# Fitting an antibody to an Aeromonas DUF7079 protein

This site asks a binder to cover exposed aromatic and aliphatic side chains while accommodating the histidines, charged residues and backbone groups among them. Burying the greasy surface can pay, but a polar group shut away from water generally needs a new partner. The target is a DUF7079 family protein from Aeromonas, possibly a single domain of it, and the binder is an antibody Fv. All structures and outcomes here are model predictions, plausible but never measured.

Target: MADQVTTKDLYEALSDIFIDNEVDYAHIASIARHFPLVHVEWVLFEWVAPICCTNGCSPVPPVWSGFQSELLWHDIQALLAKQKNAGLVMRFLFHLRGRCLRRVYADEWRTLSALLALE

Starting Fv: VH: QVQLVESGGGLIQPGGSLRLSCAASGFTISDRYMSWVRQAPGKGLEWVSVIYNNGLTVYADSVKGRFTISRDNSKNTLYLQMNSLRAEDTAVYYCARTRKNSTSFPYWGQGTLVTVSS VL: QSALTQPPSASGSPGQSVTISCTGTSSGDIPLDNVSWYQQHPGKAPKLMIYEVSKRSSGVPDRFSGSKSGNTASLTVSGLQAEDEADYYCSSYDPFDERTVFGGGTKLTVL

Predicted starting complex, target first:
Amino acid sequence: MADQVTTKDLYEALSDIFIDNEVDYAHIASIARHFPLVHVEWVLFEWVAPICCTNGCSPVPPVWSGFQSELLWHDIQALLAKQKNAGLVMRFLFHLRGRCLRRVYADEWRTLSALLALE
Amino acid sequence: QVQLVESGGGLIQPGGSLRLSCAASGFTISDRYMSWVRQAPGKGLEWVSVIYNNGLTVYADSVKGRFTISRDNSKNTLYLQMNSLRAEDTAVYYCARTRKNSTSFPYWGQGTLVTVSS
Amino acid sequence: QSALTQPPSASGSPGQSVTISCTGTSSGDIPLDNVSWYQQHPGKAPKLMIYEVSKRSSGVPDRFSGSKSGNTASLTVSGLQAEDEADYYCSSYDPFDERTVFGGGTKLTVL
């Protein structure tokens, strides 16, 4: 009853990392702390980042937009389905992309994960 | 000091129901992820279910639809309601608590035996 | 059958080193970046030895070490002692199903 934090809330919160403005990591952490750290890390780099960092990191929807949140949800569900149905070659390519994104956004992850560790 | 004490195990006939309890002390149960892990006699560990601190519950496919994990924060107690029990559910059932924000389990109870036999 | 594969047994003489492997399946790709290792003596609850691949749990001697390479995590027990004879389980997190997975276990015998 009291305000369950949902997977959709996690996606929206993590998408804030990809805005052009100053990122509110405290807000992101307030949502992400309800999930295991390994889950947050996976969702960030394997689901949210690939969607929100398109065309060489094209702009992503602002997190405050409800319509953008619904688009993010739908795009992630489509990606998840592709990953579940992927053959060995595509799984390798997904993992390679994930490794690249982890290097590109390492500082952002370090900032967020440090806040999550303090709780 | 952290303690987890399971209870409620016993002998039950196939198709029966049983509720396991895990009394927690030394921490607030809603602040950690709590799981049930079982081990059939002579077999390996099998994860059964988790309840995350946001209330999300997840079940192994072998128990989905038959088992329900829950907690009572006022009693600091974790539960596993087991319905439609089968012989293959016979196992020692462990209550386990994670490290903060983690999926590793540094704290385990001593287990309670559930035997499903006619 | 588990998505994490361990050899069913391993053995070594006192003072030797033994390595136990934990391999993810290619089709179910369980990330091994947060592998944990558990020791279980007969009749006892499991004890967490290693978490996050290589970090030792409190009170675990440094002769227990963890590593990973590619799709395989490894637990190495150096300087084998009689009390190391136990069952060892690896574990990791499956983000697609939001659940913990255990390997099938390895019985370590100290000769």
């Amino acid at each position: 009853m009291a305000d369950q934090v949902t997977t959709k809330d996690l996606y929206e919160a993590l998408s804030d990392i990809f805005i052009d403005n100053e990122v509110d990591y405290a807000h992101i952490a307030s949502i992400a702390r309800h999930f295991p750290l390994v889950h947050v890390e996976w969702v960030l780099f394997e689901w949210v980042a690939p969607i929100c960092c398109t065309n060489g990191c094209s702009p992503v929807p602002p997190v405050w937009s409800g319509f953008q949140s619904e688009l993010l949800w739908h795009d992630i569900q489509a990606l998840l389905a592709k990953q579940k149905n992927a053959g060995l070659v595509m799984r390798f390519l997904f993992h390679l992309r994930g490794r690249c994104l982890r290097r590109v956004y390492a500082d952002e992850w370090r900032t967020l994960s440090a806040l999550l560790a303090l709780e | 000091q952290v303690q987890l004490v399971e209870s409620g195990g016993g002998l039950i006939q196939p198709g029966g129901s049983l509720r396991l309890s895990c009394a927690a002390s030394g921490f607030t149960i809603s602040d950690r992820y709590m799981s049930w892990v079982r081990q059939a006699p002579g077999k390996g560990l099998e994860w059964v279910s988790v309840i995350y601190n946001n209330g999300l519950t997840v079940y192994a496919d072998s128990v989905k639809g038959r088992f329900t994990i829950s907690r009572d924060n006022s009693k600091n107690t974790l539960y596993l309601q087991m319905n439609s029990l089968r012989a293959e559910d016979t196992a020692v059932y462990y209550c386990a608590r994670t490290r903060k924000n983690s999926t590793s389990f540094p704290y385990w109870g001593q287990g309670t035996l559930v035997t499903v036999s006619s | 059958q588990s998505a994490l594969t361990q050899p069913p047994s391993a053995s070594g003489s006192p003072g030797q080193s033994v390595t136990i492997s934990c391999t993810g399946t290619s089709s179910g790709d369980i990330p091994l970046d947060n592998v944990s290792w558990y020791q279980q003596h007969p009749g006892k609850a499991p004890k967490l030895m290693i978490y996050e691949v290589s970090k030792r749990s409190s009170g675990v001697p440094d002769r227990f070490s963890g590593s990973k390479s590619g799709n395989t995590a490894s637990l190495t027990v150096s300087g084998l002692q009689a009390e190391d004879e136990a069952d060892y389980y690896c574990s990791s997190y499956d983000p697609f199903d939001e659940r913990t997975v255990f390997g099938g276990g390895t019985k370590l015998t100290v000769l």

Numbering is sequential along each chain. Antibody residues are marked heavy-chain or light-chain, and all others belong to the target. Each variant is built on and compared with the template, the best design so far.

## Light-chain S26L, G28R, P31V and Y93V

Together, light-chain S26L, G28R, P31V and Y93V are likely to be highly detrimental to binding. In the template, light-chain Ser26 and Gly28 graze Arg91, light-chain Pro31 rests against Trp42, and light-chain Tyr93 lies against Val38 and His39, hydrogen-bonding to the latter. The variant has no reliable docked position, and the blame cannot be divided among its substitutions.

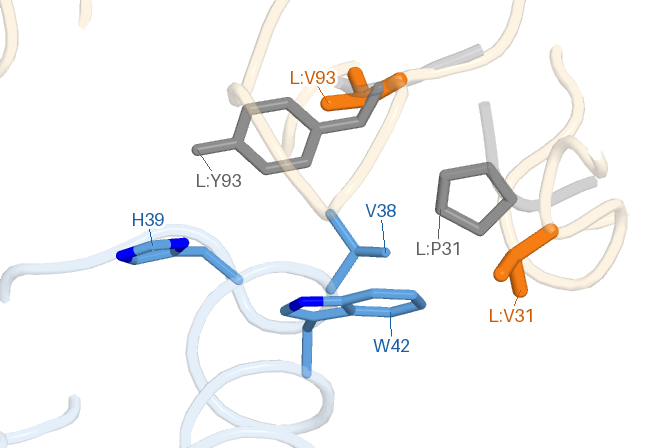
Light-chain Y93V and P31V near Val38, His39 and Trp42, with old side chains gray, new ones orange and target residues blue. Only one of the repeated predictions is pictured each time, with dashes for its possible hydrogen bonds; only those that persist from model to model count as bonds in the text.

## Light-chain Y93F

Light-chain Y93F probably leaves the Fv binding far less tightly. Phenylalanine keeps the ring and removes only the hydroxyl, yet the model can no longer place the antibody with confidence. I infer that the hydrogen bond to His39 matters greatly.

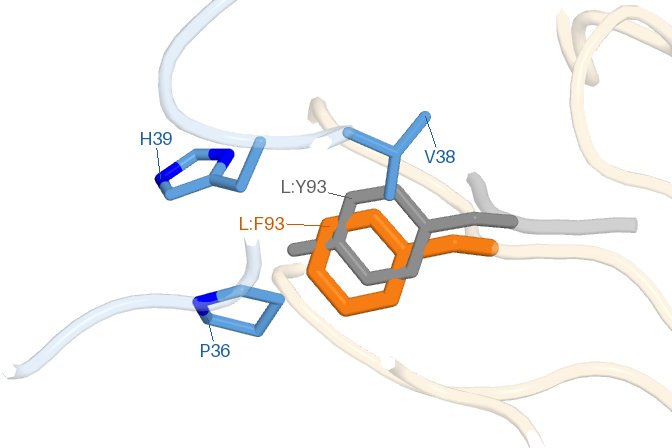
Light-chain Y93F beside Pro36, Val38 and His39.

## Light-chain P95Y

Light-chain P95Y seems to diminish predicted affinity sharply. The proline in CDR-L3 sits against Trp42, and with tyrosine no dependable complex emerges. Proline offers a compact nonpolar surface and restricts the backbone, so either crowding or a changed loop shape could be responsible.

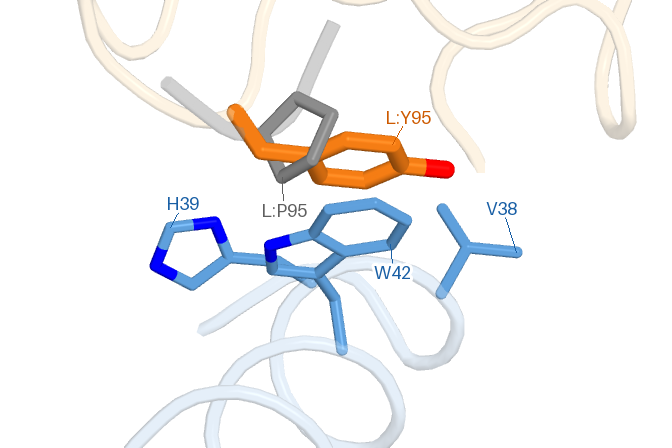
Light-chain P95Y with Val38, His39 and Trp42.

## Heavy-chain N54F

In the heavy-chain N54F variant, the modelled hold on the target is essentially unchanged. Asparagine in CDR-H2 touches His34 and hydrogen-bonds to the Val5 backbone. Phenylalanine gives up that bond and lies against Arg33 and His34, while heavy-chain Tyr33 loses its packing with Phe35. Gains and losses may simply cancel, and the template stays.

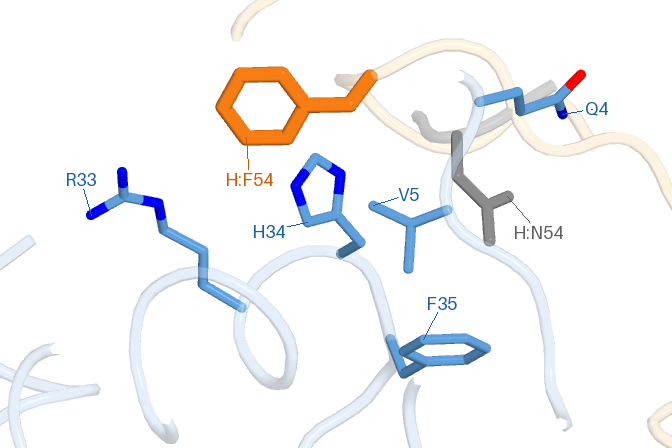
Heavy-chain N54F among Gln4, Val5, Arg33, His34 and Phe35.

## Light-chain Y93L

On this prediction, light-chain Y93L would make binding much weaker. Leucine could in principle suit Val38, but it cannot hydrogen-bond to His39, and the docking becomes uncertain. As with phenylalanine, hydrophobic bulk appears to be no replacement for tyrosine.

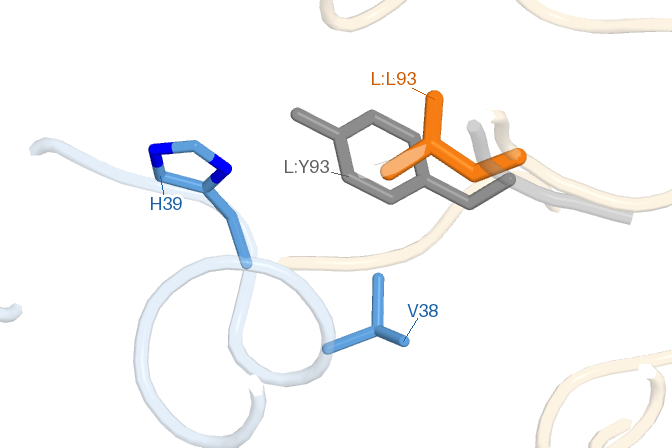
Light-chain Y93L near Val38 and His39, with the variant laid onto the earlier design's pose.

## Heavy-chain N54G

Heavy-chain N54G is likely to benefit binding. The Val5 hydrogen bond goes, and glycine only brushes Gln4, Val5 and His34, so the contacts do not explain the gain. Perhaps glycine allows a loop conformation less accessible to asparagine or phenylalanine. This variant becomes the template.

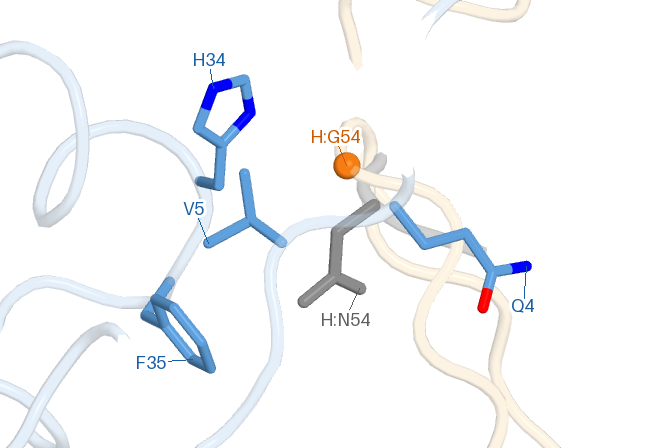
Heavy-chain N54G near Gln4, Val5, His34 and Phe35.

## Light-chain F96S

Light-chain F96S probably loosens binding severely. The phenylalanine nestles among Trp42, Trp47, Leu80, Gln83 and Lys84, a patch whose indole rings and aliphatic carbons suit an aromatic partner. Serine is presumably too small and polar to cover it, and the model finds no convincing binding arrangement.

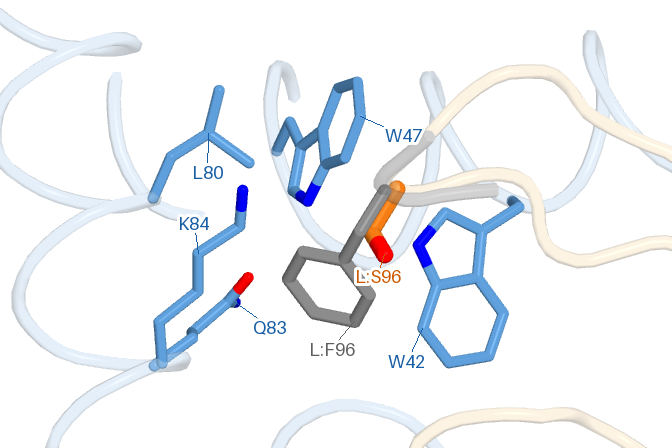
Light-chain F96S with Trp42, Trp47, Leu80, Gln83 and Lys84.

## Heavy-chain Y33F

Heavy-chain Y33F seems to enhance predicted affinity. Tyrosine in CDR-H1 lies against Phe35 and Pro36 and hydrogen-bonds to the Phe35 backbone. Phenylalanine loses the bond, keeps the packing and also meets His34. This hydroxyl may cost more to strip of water than its bond repays, favoring a nonpolar side chain. The substitution is carried forward.

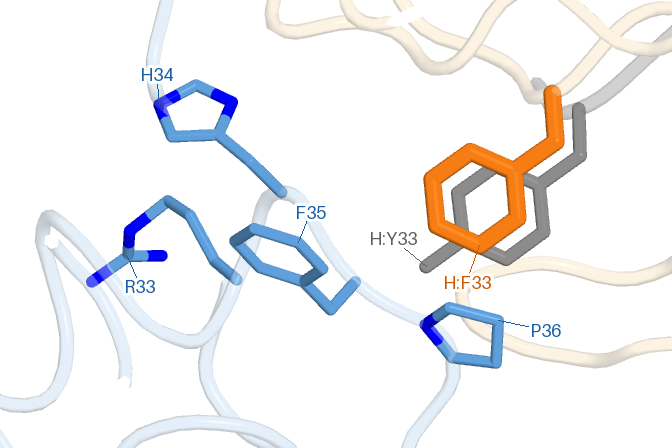
Heavy-chain Y33F beside Arg33, His34, Phe35 and Pro36.

## Light-chain D33L, N34A, F96Y and E98Q

With light-chain D33L, N34A, F96Y and E98Q, the computed hold on the target is stronger. Light-chain Asp33 has no persistent partner, whereas leucine reaches the nonpolar surfaces of Val38 and Trp42. Next door, alanine retains only a trace of the asparagine's contact with Val38.

Light-chain Tyr96 preserves the phenylalanine's packing and adds a hydrogen bond to Gln83. Light-chain Gln98 sheds a charge while keeping the glutamate's contact with His39 and hydrogen bond to Thr7. The added packing and bond are plausible contributors, but no substitution is tested alone. All four enter the template.

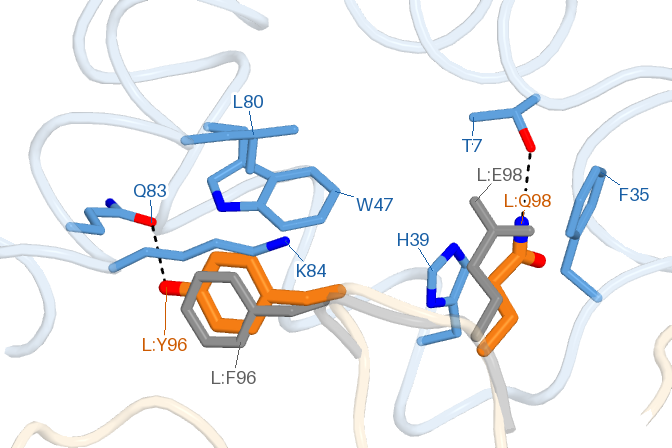
Light-chain F96Y and E98Q with Thr7, Phe35, His39, Trp47, Leu80, Gln83 and Lys84.

## Heavy-chain N101E

On this prediction, heavy-chain N101E would make little difference to binding. Glutamate loses the asparagine's packing against Leu37 but keeps the backbone-to-backbone hydrogen bond with Val38. That bond needs no particular side chain, which may explain the tolerance in CDR-H3. The template keeps asparagine.

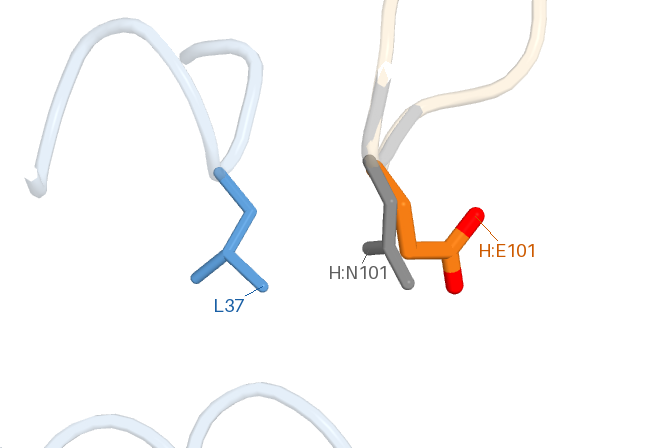
Heavy-chain N101E next to Leu37.

## Heavy-chain N101R with light-chain D29I, L33G and A34N

Combining heavy-chain N101R with light-chain D29I, L33G and A34N is likely to harm binding. The arginine preserves both the Leu37 contact and the Val38 backbone bond. Light-chain Ile29 leans on Lys84, which aspartate only skims, and light-chain Asn34 regains its packing with Val38. Light-chain Gly33, however, forfeits the leucine's contacts with Val38 and Trp42. That loss is my main suspect, though it is not isolated, and the set is dropped.

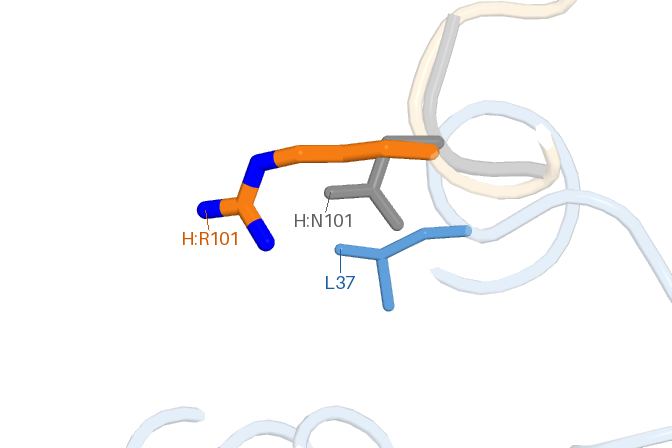
Heavy-chain N101R next to Leu37.

## Heavy-chain F33W and Y52R with light-chain S26R and P95F

Heavy-chain F33W and Y52R with light-chain S26R and P95F probably leave the Fv binding much less tightly. The tryptophan keeps the phenylalanine's partners, while heavy-chain Arg52 trades tyrosine's packing against Pro36 for a hydrogen bond to the His34 backbone. Light-chain Arg26 loses serine's faint contact with Arg91, and light-chain Phe95 touches His39 as well as Trp42.

The effects spread. Heavy-chain Lys100 gains a bond to the Leu116 backbone, and light-chain Tyr93 shifts its packing from Val38 to Pro36. Light-chain Tyr96 parts from Trp42, and the backbone of light-chain Ser27 loses its bond to Arg91. The larger side chains may collectively unseat the light chain.

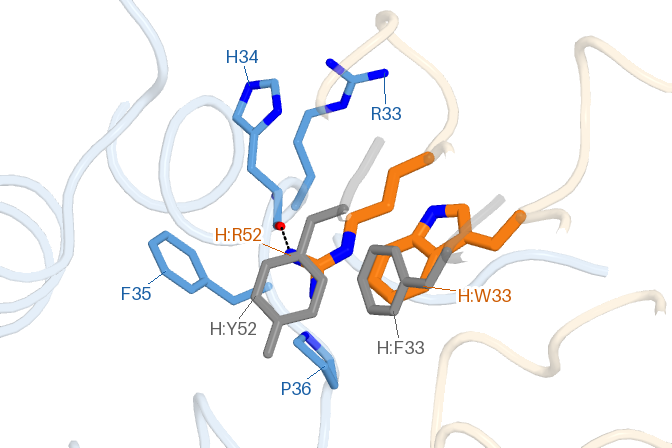
Heavy-chain F33W and Y52R with Arg33, His34, Phe35 and Pro36.

## Heavy-chain N53Q and G55E with light-chain A34F and P95W

Heavy-chain N53Q and G55E with light-chain A34F and P95W seem to diminish predicted affinity greatly. In the template, heavy-chain Asn53 skirts Arg33 and His34, heavy-chain Gly55 skirts Gln4, and light-chain Ala34 just reaches Val38. All are enlarged, as is the proline against Trp42, and no trustworthy docking results. The cause cannot be singled out, but every aromatic replacement of light-chain Pro95 accompanies a large predicted loss.

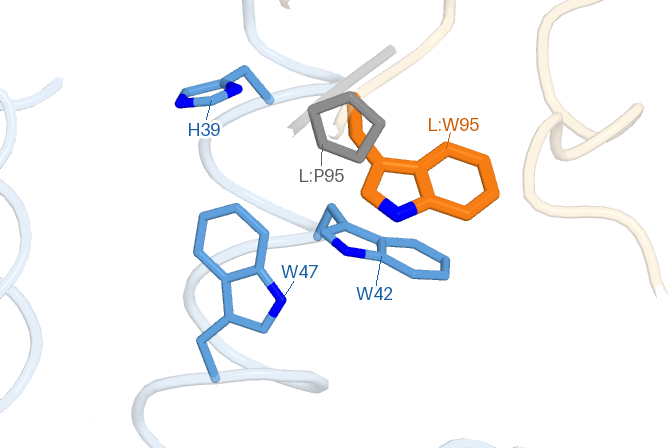
Light-chain P95W with His39, Trp42 and Trp47.

## Heavy-chain F33V

In the heavy-chain F33V variant, the modelled hold is about the same. Valine makes no lasting contact where phenylalanine meets His34, Phe35 and Pro36. Meanwhile heavy-chain Lys100 and Asn101 gain hydrogen bonds to the backbones of Glu119 and Leu116, respectively, which may compensate. The ring appears dispensable, although the template retains it.

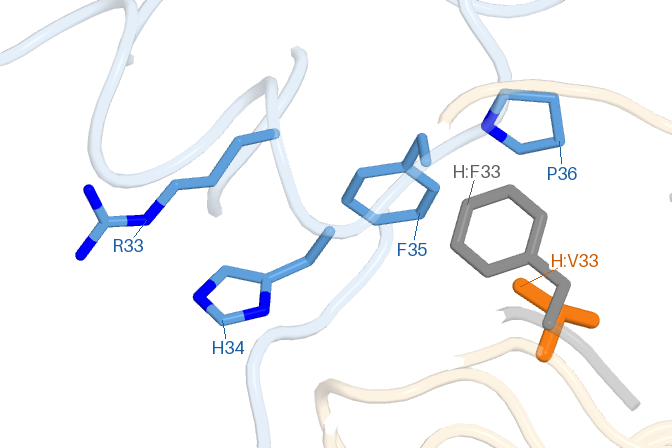
Heavy-chain F33V near Arg33, His34, Phe35 and Pro36.

## Heavy-chain Y52F

On this prediction, heavy-chain Y52F would leave binding much as it is. Both rings rest against Pro36, a typical aromatic–proline pairing to which the hydroxyl apparently adds little. The template keeps tyrosine.

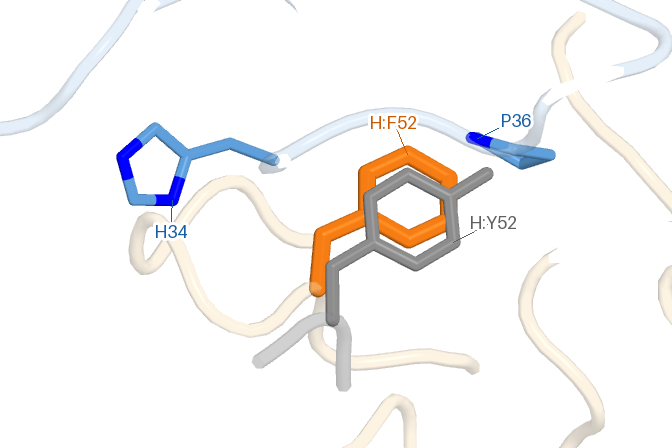
Heavy-chain Y52F with His34 and Pro36.

## The resulting design

The best design carries heavy-chain Y33F and N54G with light-chain D33L, N34A, F96Y and E98Q. Its interface is confidently modelled, and it is predicted to bind far better than the starting Fv.

Final Fv: VH: QVQLVESGGGLIQPGGSLRLSCAASGFTISDRFMSWVRQAPGKGLEWVSVIYNGGLTVYADSVKGRFTISRDNSKNTLYLQMNSLRAEDTAVYYCARTRKNSTSFPYWGQGTLVTVSS VL: QSALTQPPSASGSPGQSVTISCTGTSSGDIPLLAVSWYQQHPGKAPKLMIYEVSKRSSGVPDRFSGSKSGNTASLTVSGLQAEDEADYYCSSYDPYDQRTVFGGGTKLTVL

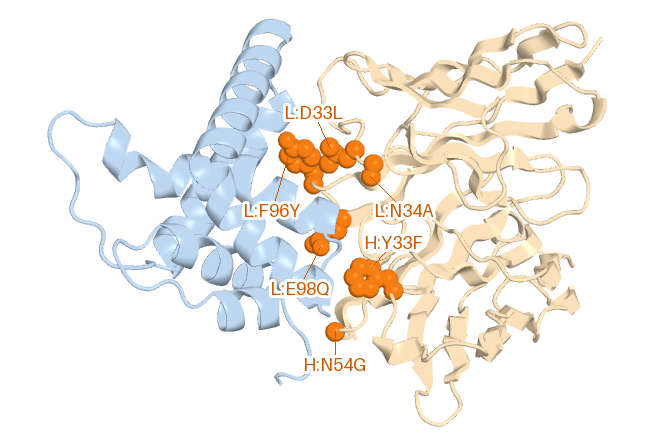
The final complex, with the target pale blue, the binder pale orange and side chains that differ from the start as orange spheres.

## What this target wants

The predictions favor an interface anchored by CDR-L3: light-chain Tyr93 bonding to His39, compact light-chain Pro95 against Trp42, and an aromatic ring at light-chain position 96 in the patch around Trp42, Trp47 and Leu80. Light-chain Leu33 over Val38 and Trp42 also looks useful, though only tested in combinations.

The heavy chain appears more forgiving. The predictions favor glycine at its position 54, nonpolar phenylalanine or valine at 33, and tyrosine or phenylalanine at 52 against Pro36, while CDR-H3 bonds to the Leu37 and Val38 backbone.

They argue against removing the light-chain Tyr93 hydroxyl, replacing light-chain Pro95 with an aromatic residue, or shrinking light-chain position 96 to serine. Hydrogen bonds are best judged individually, since the one to His39 appears critical while those to the Val5 and Phe35 backbones appear expendable.